Q: The target is a PRC-barrel domain-containing protein from Halobacteria, and the binder is an antibody Fv, a heavy-chain and a light-chain variable domain. Residues are numbered sequentially along each chain.
Target sequence: MSATVFLDSSMDGDTSIECTTAKVMGNVVWAVPEDDGRERVIPLSNVTGLAGDVVEQEVDEVEYPGGRVTELVTHLS
Starting binder sequence: VH: EVQLVESGAEVKKPGASVKVSCKASGYTFTDYIMHWVRQAPGQRLEWMGWILFEVGFAKYSQKFQDRVTITRDTSASTAYMELSSLRSEDTAIYYCARSKVSIDTSGTMSLDDPFDYWGQGTLVTVSS VL: QSALTQPASVSGSPGQSITISCTGTSSDIGGYDFVSWFQQHPGKAPKLMLYDVSKRASGVSSRFSGSKSGNTASLTISGLQAEDEADYYCSSRAKNGGNVFGGGTKLTVL

A model of the two together, with the target as the first chain:
Amino acid sequence: MSATVFLDSSMDGDTSIECTTAKVMGNVVWAVPEDDGRERVIPLSNVTGLAGDVVEQEVDEVEYPGGRVTELVTHLS
Amino acid sequence: EVQLVESGAEVKKPGASVKVSCKASGYTFTDYIMHWVRQAPGQRLEWMGWILFEVGFAKYSQKFQDRVTITRDTSASTAYMELSSLRSEDTAIYYCARSKVSIDTSGTMSLDDPFDYWGQGTLVTVSS
Amino acid sequence: QSALTQPASVSGSPGQSITISCTGTSSDIGGYDFVSWFQQHPGKAPKLMLYDVSKRASGVSSRFSGSKSGNTASLTISGLQAEDEADYYCSSRAKNGGNVFGGGTKLTVL
């Protein structure tokens, strides 16, 4: 499955990344580009769009007496 | 000088949790991710996960995702690994190790490969 | 995920060359150039020797070299010395992210 991550067009260089995997996770997109396979973490504020088979996962930290718990929230796009 | 100093050895009973710390010094911590890797006696290295100091985002191996939590305290330059529901097979040396993050002009972070510096390791023994 | 396959042991005499193999799949070694090699002496943390298949870490002797073909990466140590006796691990990134290690190879220098 593949996905495209669209980037802020005000920057020099590519305006999109073709990925084998992309996930929205909290305030970032984690992605693996098709061309080099080198994992990327992209601030969500720099992402102008997502297309294809993108899995949305949010990591929430929930604080309670006795500690901190991290919860993963998965969204289908 | 780059240093990764881990917390002291732990002895735990089955069913308990352990939290290992890794204090970093001698470099800009937000330019790196911290990996956690364990090694049971006579066994291979097993990657457990990593945390990106800059944003606090953590990624876990499938094997450990249900029992491990990796966090960091940026002000203390310290990463933490907590493993819950301990079993005897969790007896191992737990290492922290860093790798570099490259940030381009768009703010995209690219994760580099080499685990170039390792902590001294923390022995966690799980026995009744 | 799947472990990378390494021989359990290799041996050589001082001055000889040896090669340690690391075999994965098209989803890791075969698909990307993210192979690293680590040396581990007894009681010590692993030390990075090579990364990105063939790049030497800072301070690592040119006697250590790396290559890959298809799904198999190789570490070659030339001019074997007694201090090269250690365990050697390969690692790779996988297609879906994460890191996998080989089972390790004990190098004995006879």
The structures and binding effects discussed here are all computed, not measured. Where does the starting binder sit?

A: In the model, it covers a strand-rich face of the target and the loop beside it. Heavy-chain Leu52, Phe57 and Lys59, in CDR-H2, lie over a largely hydrophobic patch that includes target Met25, Val28, Trp30 and Val41. In CDR-H3, the backbones of heavy-chain Met109 and Leu111 hydrogen-bond with those of target Val41 and Glu39, while heavy-chain Ser110 bonds to target Arg40. Nearby is a charged stretch: heavy-chain Asp112 and light-chain Asp52 form salt bridges with target Arg38, and light-chain Arg93 forms one with target Glu39. Light-chain Tyr32 and Phe34 rest against target Asp36, Gly37 and Arg38.

Q: The first candidate carries two substitutions, heavy-chain D113R in CDR-H3 and light-chain G98H in CDR-L3. How does it do?

A: It is predicted to bind worse, so the starting design remains the current lead. Heavy-chain Asp113 makes only slight contact with target Arg38, and light-chain Gly98 only slight contact with target Glu39. The model cannot place either replacement reliably. Putting a positive Arg near target Arg38 may cause repulsion, but the two substitutions are not separated.

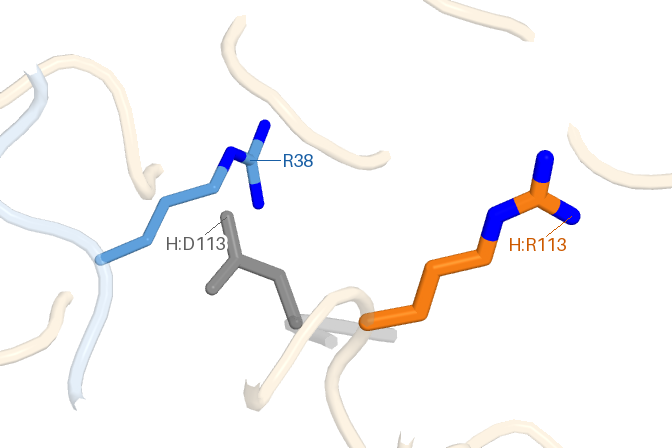
Heavy-chain D113R near target Arg38, with the old side chain gray, the new one orange and the target residue blue. Each close-up shows one of several predicted models, with close polar atoms joined by dashes; only those that persist from model to model count as bonds in the text.

Q: Next, heavy-chain D113G alone removes the side chain at that position. What follows?

A: It is predicted to be harmless, with affinity about the same, and the current lead is unchanged. The marginal contact with target Arg38 disappears. Heavy-chain Met109 also loses its packing on target Val41, and light-chain Phe34 its packing on target Gly37. Asp113 probably contributes little, since losing its side chain costs so little.

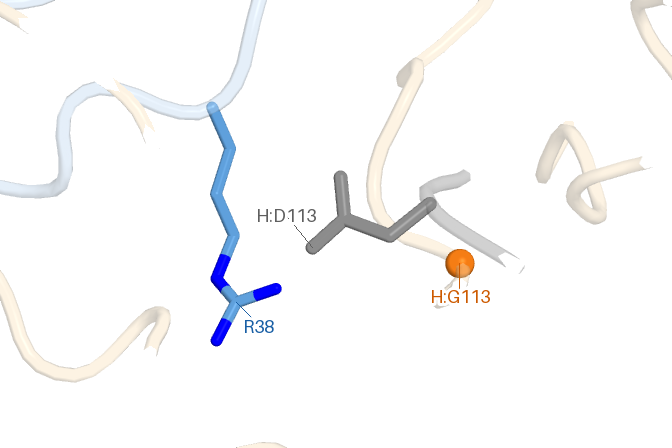
Heavy-chain D113G, shown beside target Arg38.

Q: Now three substitutions together: heavy-chain F57L in CDR-H2, light-chain G31N in CDR-L1 and light-chain K95S in CDR-L3. What does the model say?

A: This candidate is predicted to bind better and becomes the current lead, carrying all three forward. Phe57 packs on target Met25, Val28, Trp30 and Val41; Leu57 packs on Met25, Val41 and Val59. Position 31 has no steady target contact before or after. Lys95 only grazes target Thr20 and Val32, whereas the backbone of Ser95 hydrogen-bonds to Thr20. Elsewhere, heavy-chain Val55 and Arg72 gain contacts with target Glu63. A smaller hydrophobic side chain may suit the patch, but the gain cannot be assigned to any one substitution.

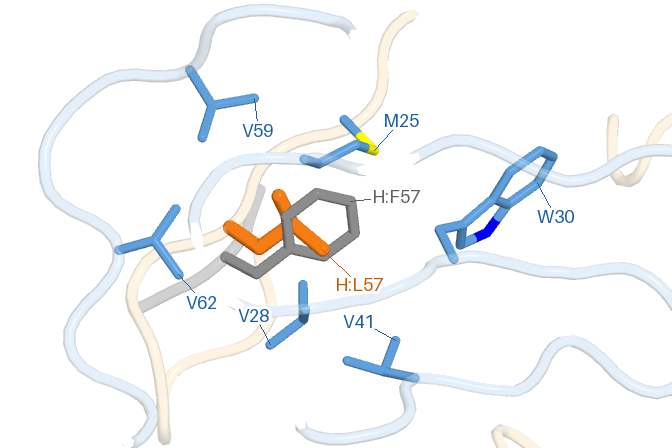
Heavy-chain F57L with target Met25, Val28, Trp30, Val41, Val59 and Val62.

Q: The following candidate replaces two aromatic residues in CDR-L1, through light-chain Y32V and F34N. Does it hold up?

A: No, it is predicted to be strongly harmful, and the current lead stays. Tyr32 packs on target Asp36 and Gly37, and Phe34 on Gly37 and Arg38. Neither Val32 nor Asn34 is placed with confidence. Losing two broad aromatic surfaces at once is a plausible reason, though the pair does not show which loss matters more.

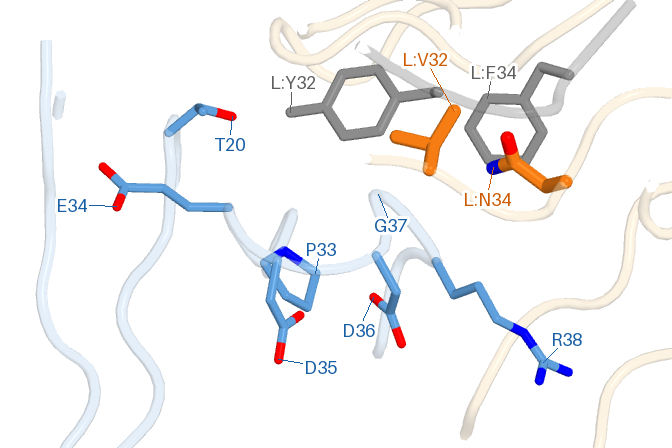
Light-chain Y32V and F34N with target Thr20, Pro33, Glu34, Asp35, Asp36, Gly37 and Arg38.

Q: What about light-chain D52G, a single substitution in CDR-L2?

A: The model makes it far less likely to bind, so it is not adopted. Asp52 forms a salt bridge with target Arg38. Glycine has no side chain to replace it, and its position is uncertain. Loss of the negative charge facing Arg38 probably explains much of the drop.

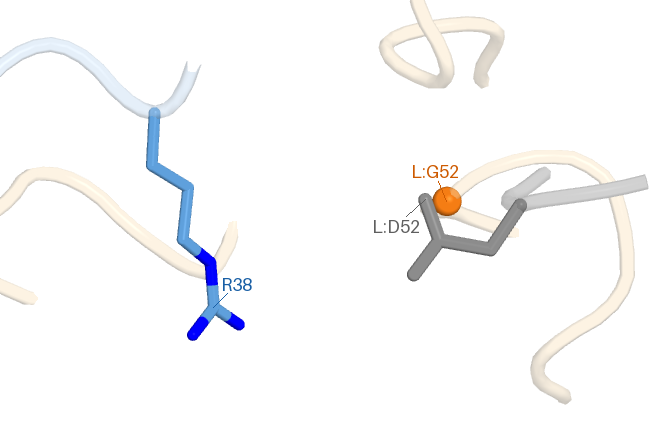
Light-chain D52G at target Arg38.

Q: Light-chain D52Q keeps a polar side chain at that position but drops the charge, and here it is paired with G97N in CDR-L3. The outcome?

A: Predicted affinity is much lower, and the current lead stands. The salt bridge between Asp52 and target Arg38 is gone, and Gln52 has no dependable placement. Gly97, which lightly touches target Trp30, Val32 and Glu39, becomes an Asn that is just as uncertain. A neutral amide cannot replace the charge of Asp, but G97N may share the blame.

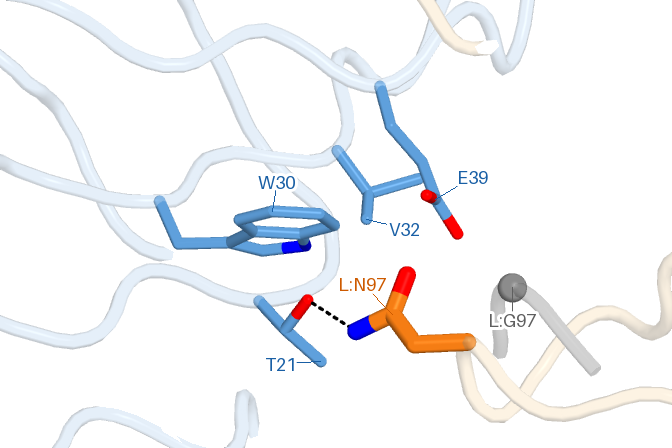
Light-chain G97N near target Thr21, Trp30, Val32 and Glu39.

Q: Consider light-chain F34L alone, which swaps an aromatic side chain for a smaller aliphatic one. How does it fare?

A: It is predicted to be helpful, and F34L joins the current lead. Leu34 keeps the packing of Phe34 on target Gly37 and Arg38, and heavy-chain Leu57 gains packing on target Val62. The position seems to need hydrophobic contact rather than an aromatic ring, although the contacts beside Leu34 do not themselves explain the improvement.

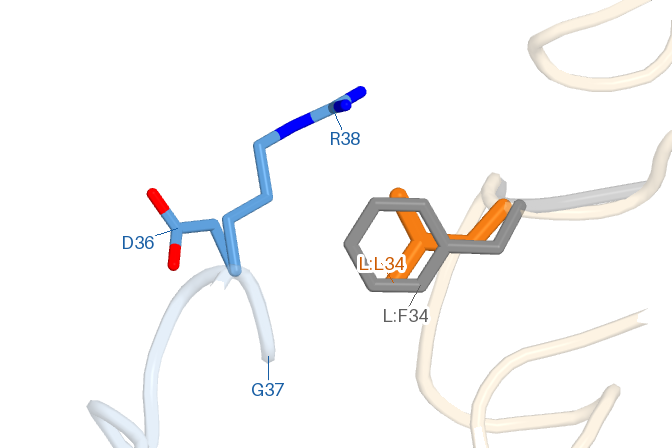
Light-chain F34L with target Asp36, Gly37 and Arg38.

Q: Light-chain Y32S and D52N come next, in CDR-L1 and CDR-L2. Where does that leave binding?

A: Much worse, by the model, and neither substitution is kept. In the current lead, the Tyr32 side chain hydrogen-bonds to the backbone of target Glu34 and packs on Glu34, Asp35, Asp36 and Gly37, while Asp52 pairs with Arg38. The replacements have no confident position. Serine offers far less surface than Tyr, and Asn lacks the charge of Asp; either could contribute.

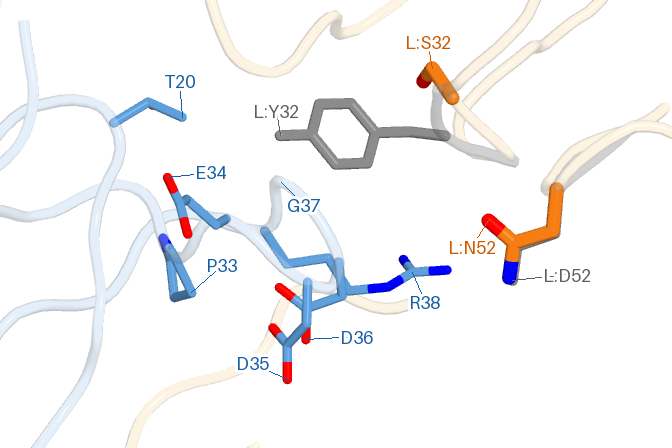
Light-chain Y32S and D52N, laid onto the earlier design's pose, with target Thr20, Pro33, Glu34, Asp35, Asp36, Gly37 and Arg38.

Q: Another triple: heavy-chain K59R in CDR-H2, light-chain Y32V in CDR-L1 and light-chain G97Y in CDR-L3. Is it an advance?

A: It is predicted to be very harmful, so the current lead is retained. Lys59 packs on target Trp30 but sits near the like charge of target Lys23, which Arg would not relieve. Tyr32 holds its contacts along target Glu34 to Gly37, and Gly97 only brushes Trp30, Val32 and Glu39. None of the three new side chains is placed reliably. Losing the Tyr ring and adding bulk at Gly97 are both possible causes, and the triple does not separate them.

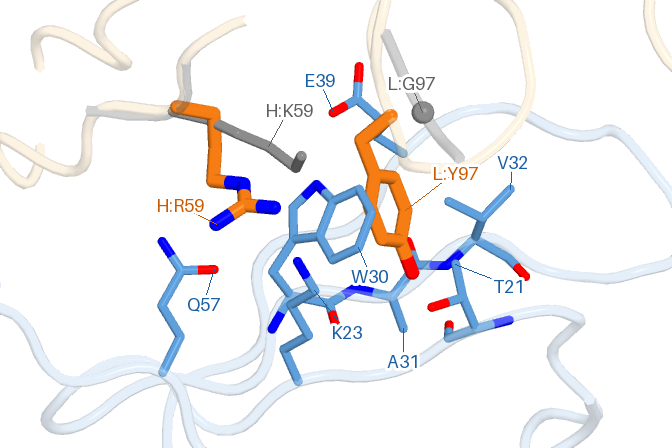
Heavy-chain K59R and light-chain G97Y, laid onto the earlier design's pose, with target Thr21, Lys23, Trp30, Ala31, Val32, Glu39 and Gln57.

Q: Light-chain Y32F keeps the ring and removes the hydroxyl. It is combined with S95L in CDR-L3. What changes?

A: Almost nothing: the pair is predicted to be harmless, and the current lead stays as it is. Phe32 loses the hydrogen bond to the backbone of target Glu34 but still packs on Glu34, Asp35, Asp36 and Gly37. At position 95, Ser and Leu alike make only slight contact with target Thr20 and Thr21. The aromatic surface probably matters more than the hydroxyl, unless S95L hides a small cost.

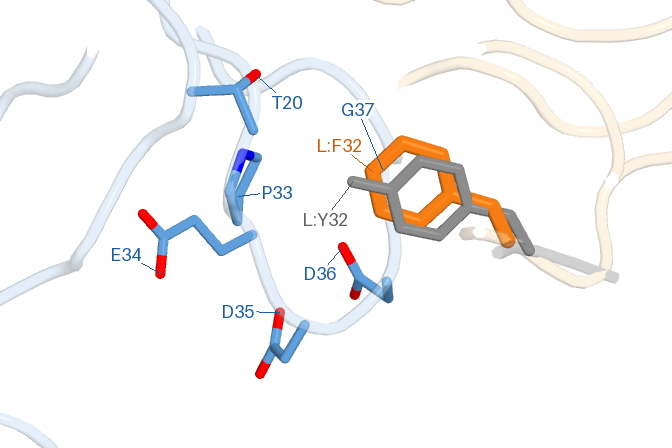
Light-chain Y32F with target Thr20, Pro33, Glu34, Asp35, Asp36 and Gly37.

Q: Heavy-chain L57H puts a polar ring in the CDR-H2 position that now holds Leu. Does the model accept it?

A: It is predicted to bind far worse, and Leu57 remains. Leu57 packs on target Met25, Val41 and Val62. His57 instead hydrogen-bonds to target Asn27 and packs on Val28, while heavy-chain Glu54 and Val55 lose contacts with target Pro65 and Glu63. One new hydrogen bond apparently does not repay the lost hydrophobic packing.

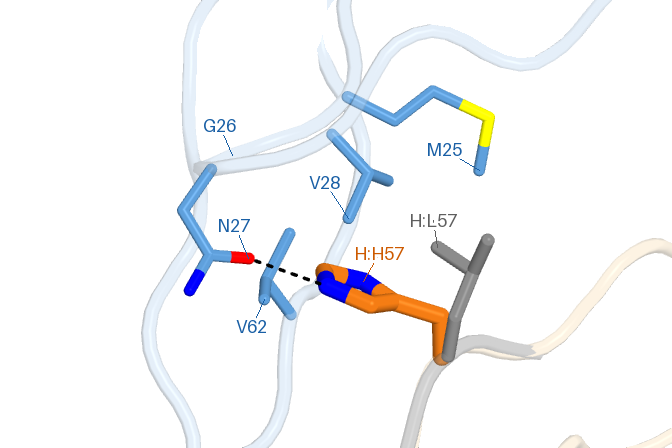
Heavy-chain L57H, with the old binder laid onto the new pose, and target Met25, Gly26, Asn27, Val28 and Val62.

Q: The next candidate joins light-chain Y32N in CDR-L1 to S95D in CDR-L3. How is it ranked?

A: Far below the current lead, which therefore stays. Tyr32 gives up its hydrogen bond to the Glu34 backbone and its packing across target Glu34 to Gly37, and Asn32 has no confident position. Neither has Asp95, where Ser only lightly touches target Thr20 and Thr21. Loss of the aromatic surface is a likely factor, but a new negative charge at position 95 could also hurt.

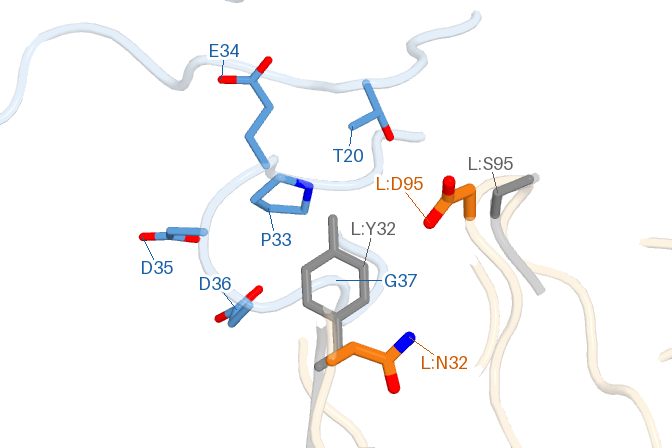
Light-chain Y32N and S95D, laid onto the earlier design's pose, with target Thr20, Pro33, Glu34, Asp35, Asp36 and Gly37.

Q: Two tyrosines enter CDR-L3 together, as light-chain R93Y and N96Y. What is the prediction?

A: Binding is expected to be far weaker, and the current lead is kept. Arg93 has a salt bridge with target Glu39; Tyr93 still packs there and hydrogen-bonds to it, but without the opposite charge. Tyr96 gains contacts with target Thr21, Lys23, Trp30, Val32 and Glu39, where Asn96 only grazes Trp30. Yet the binder shifts, and heavy-chain Val55 loses its contacts with target Glu63. The added contacts evidently do not compensate, and the pair does not reveal which Tyr is responsible.

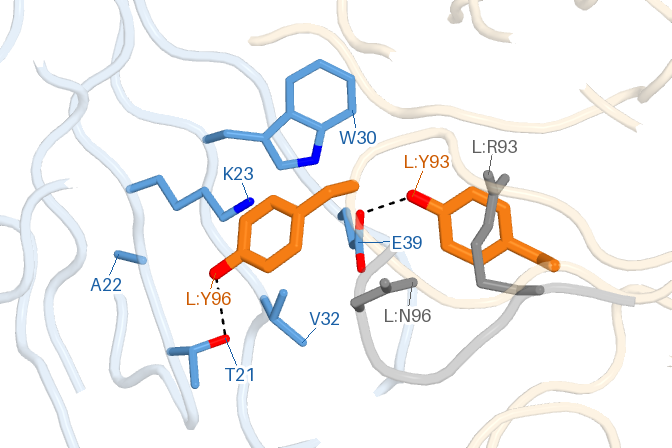
Light-chain R93Y and N96Y, with the old binder laid onto the new pose, and target Thr21, Ala22, Lys23, Trp30, Val32 and Glu39.

Q: Three heavy-chain substitutions follow: V55N and K59L in CDR-H2, and G107Y in CDR-H3. Do they help?

A: They are predicted to be harmful as a set, so none is carried forward. Val55 packs on target Val62, Glu63 and Tyr64 and has a backbone pairing with Glu63; Asn55 keeps only the packing on Tyr64. Leu59 packs on Met25 as well as Trp30 and removes the like charge near Lys23. Gly107 loses its backbone hydrogen bond to Tyr64, and Tyr107 barely reaches Val41 and Pro43. The binder also shifts. Polar Asn may suit the Val55 site poorly, but no single cause is isolated.

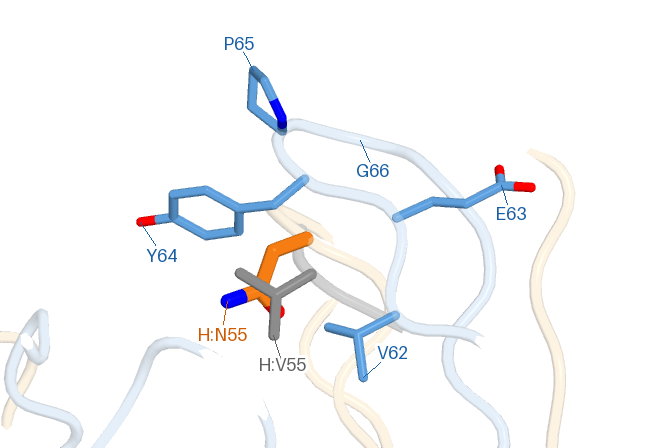
Heavy-chain V55N with target Val62, Glu63, Tyr64, Pro65 and Gly66.

Q: Heavy-chain S106N, alone in CDR-H3, exchanges one small polar side chain for a larger one. Any effect?

A: Predicted affinity is about the same, and the current lead does not change. Ser106 lightly touches target Pro43 and Asn46, whereas the backbone of Asn106 hydrogen-bonds to Asn46. Heavy-chain Met109 loses packing on target Pro65. The gain and the loss may offset each other.

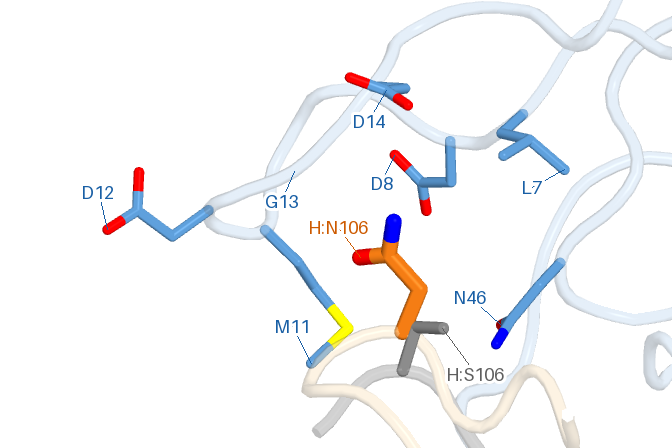
Heavy-chain S106N with target Leu7, Asp8, Met11, Asp12, Gly13, Asp14 and Asn46.

Q: Heavy-chain S110T and D113G are now made together in CDR-H3. What comes of the pair?

A: The pair is predicted to bind better, and both substitutions enter the current lead. Thr110 keeps the hydrogen bond to target Arg40 and the packing on it that Ser110 has. Gly113 gives up only a marginal touch on Arg38. Heavy-chain Leu57 and Met109 lose packing on target Val62 and Pro65, so the contacts do not explain the gain. D113G is neutral alone in the starting design, which hints at S110T, but S110T is not tested alone.

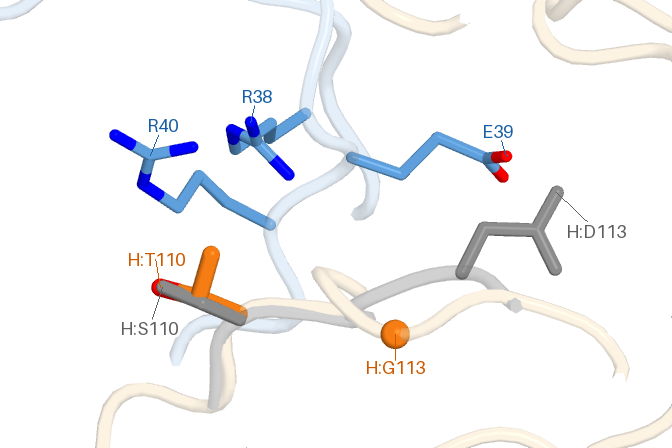
Heavy-chain S110T and D113G with target Arg38, Glu39 and Arg40.

Q: Light-chain D52R reverses the charge in CDR-L2. How does the model respond?

A: It predicts worse binding, and Asp52 stays in the current lead. The salt bridge with target Arg38 gives way to a like charge close by, and heavy-chain Asp112 loses its backbone hydrogen bond to Arg38. Light-chain Arg93 gains packing on target Glu39. Repulsion is a reasonable explanation for the loss, though the contacts do not show why the drop is smaller than with D52G.

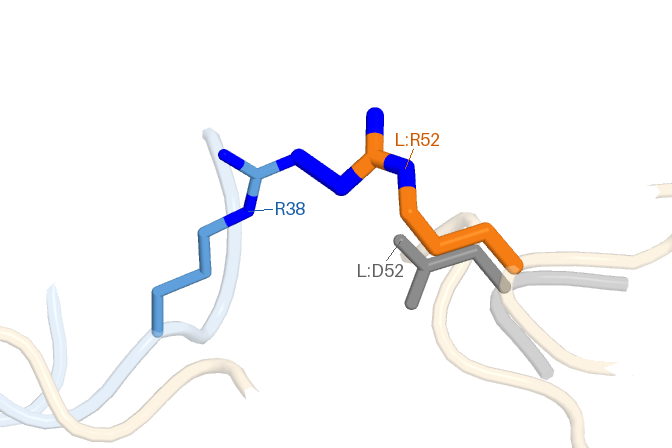
Light-chain D52R facing target Arg38.

Q: And light-chain S95T, which adds a methyl group in CDR-L3?

A: It is predicted to be harmless, leaving affinity about the same and the current lead unchanged. Thr95 keeps the backbone hydrogen bond to target Thr20 and also packs on it. Light-chain Tyr32 gains packing on Asp35, while Arg93 loses its salt bridge with Glu39. These changes may roughly cancel.

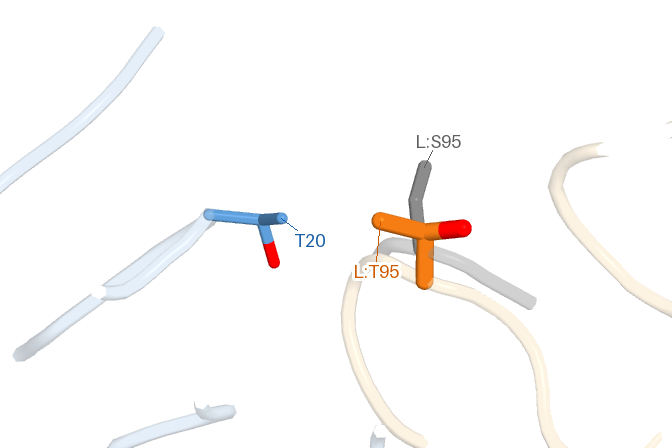
Light-chain S95T at target Thr20.

Q: That is the last candidate. Which design finishes as the best?

A: The one with heavy-chain F57L, S110T and D113G and light-chain G31N, F34L and K95S. It is predicted to bind far better than the starting design, with a confidently modelled interface.
Final binder sequence: VH: EVQLVESGAEVKKPGASVKVSCKASGYTFTDYIMHWVRQAPGQRLEWMGWILFEVGLAKYSQKFQDRVTITRDTSASTAYMELSSLRSEDTAIYYCARSKVSIDTSGTMTLDGPFDYWGQGTLVTVSS VL: QSALTQPASVSGSPGQSITISCTGTSSDIGNYDLVSWFQQHPGKAPKLMLYDVSKRASGVSSRFSGSKSGNTASLTISGLQAEDEADYYCSSRASNGGNVFGGGTKLTVL

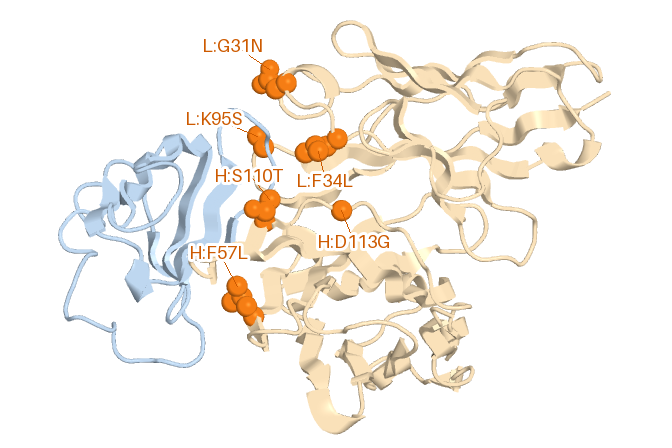
The whole final complex, with the target pale blue, the binder pale orange and the side chains that differ from the start as orange spheres.

Q: What, then, does this target want from a binder?

A: The predictions favor a hydrophobic heavy-chain CDR-H2 over target Met25, Trp30 and Val41. Leu at heavy-chain 57 suits that patch; His is strongly disfavored, while the advantage of Leu over Phe is seen only alongside other substitutions. Heavy-chain Trp50, Leu52 and Lys59 also pack here. Changes at Val55 and Lys59 appear only in losing combinations, so keeping those residues is the cautious choice.

In CDR-H3, the modelled backbone pairing of heavy-chain Met109 and Leu111 with target Val41 and Glu39 is worth preserving. Position 110 favors a small hydroxyl side chain beside target Arg40, with Thr probably better than Ser. Position 113 tolerates Gly, while Arg there is doubtful.

On the light chain, position 52 calls for Asp opposite target Arg38: all four replacements are predicted to hurt, two of them tested alone. Position 32 appears to need an aromatic ring, since Phe is tolerated but Val, Ser and Asn occur only in strongly losing combinations. Position 34 favors Leu, and polar Asn is suspect. Arg93, opposite target Glu39, and the small Gly97 look best left alone, though their replacements are never tested singly. Position 95 is forgiving of Ser, Thr and probably Leu, with Asp a risk.

Overall, the predictions favor matching charge to charge at Arg38 and Glu39, keeping the hydrophobic patch covered, and avoiding polar swaps where a side chain packs.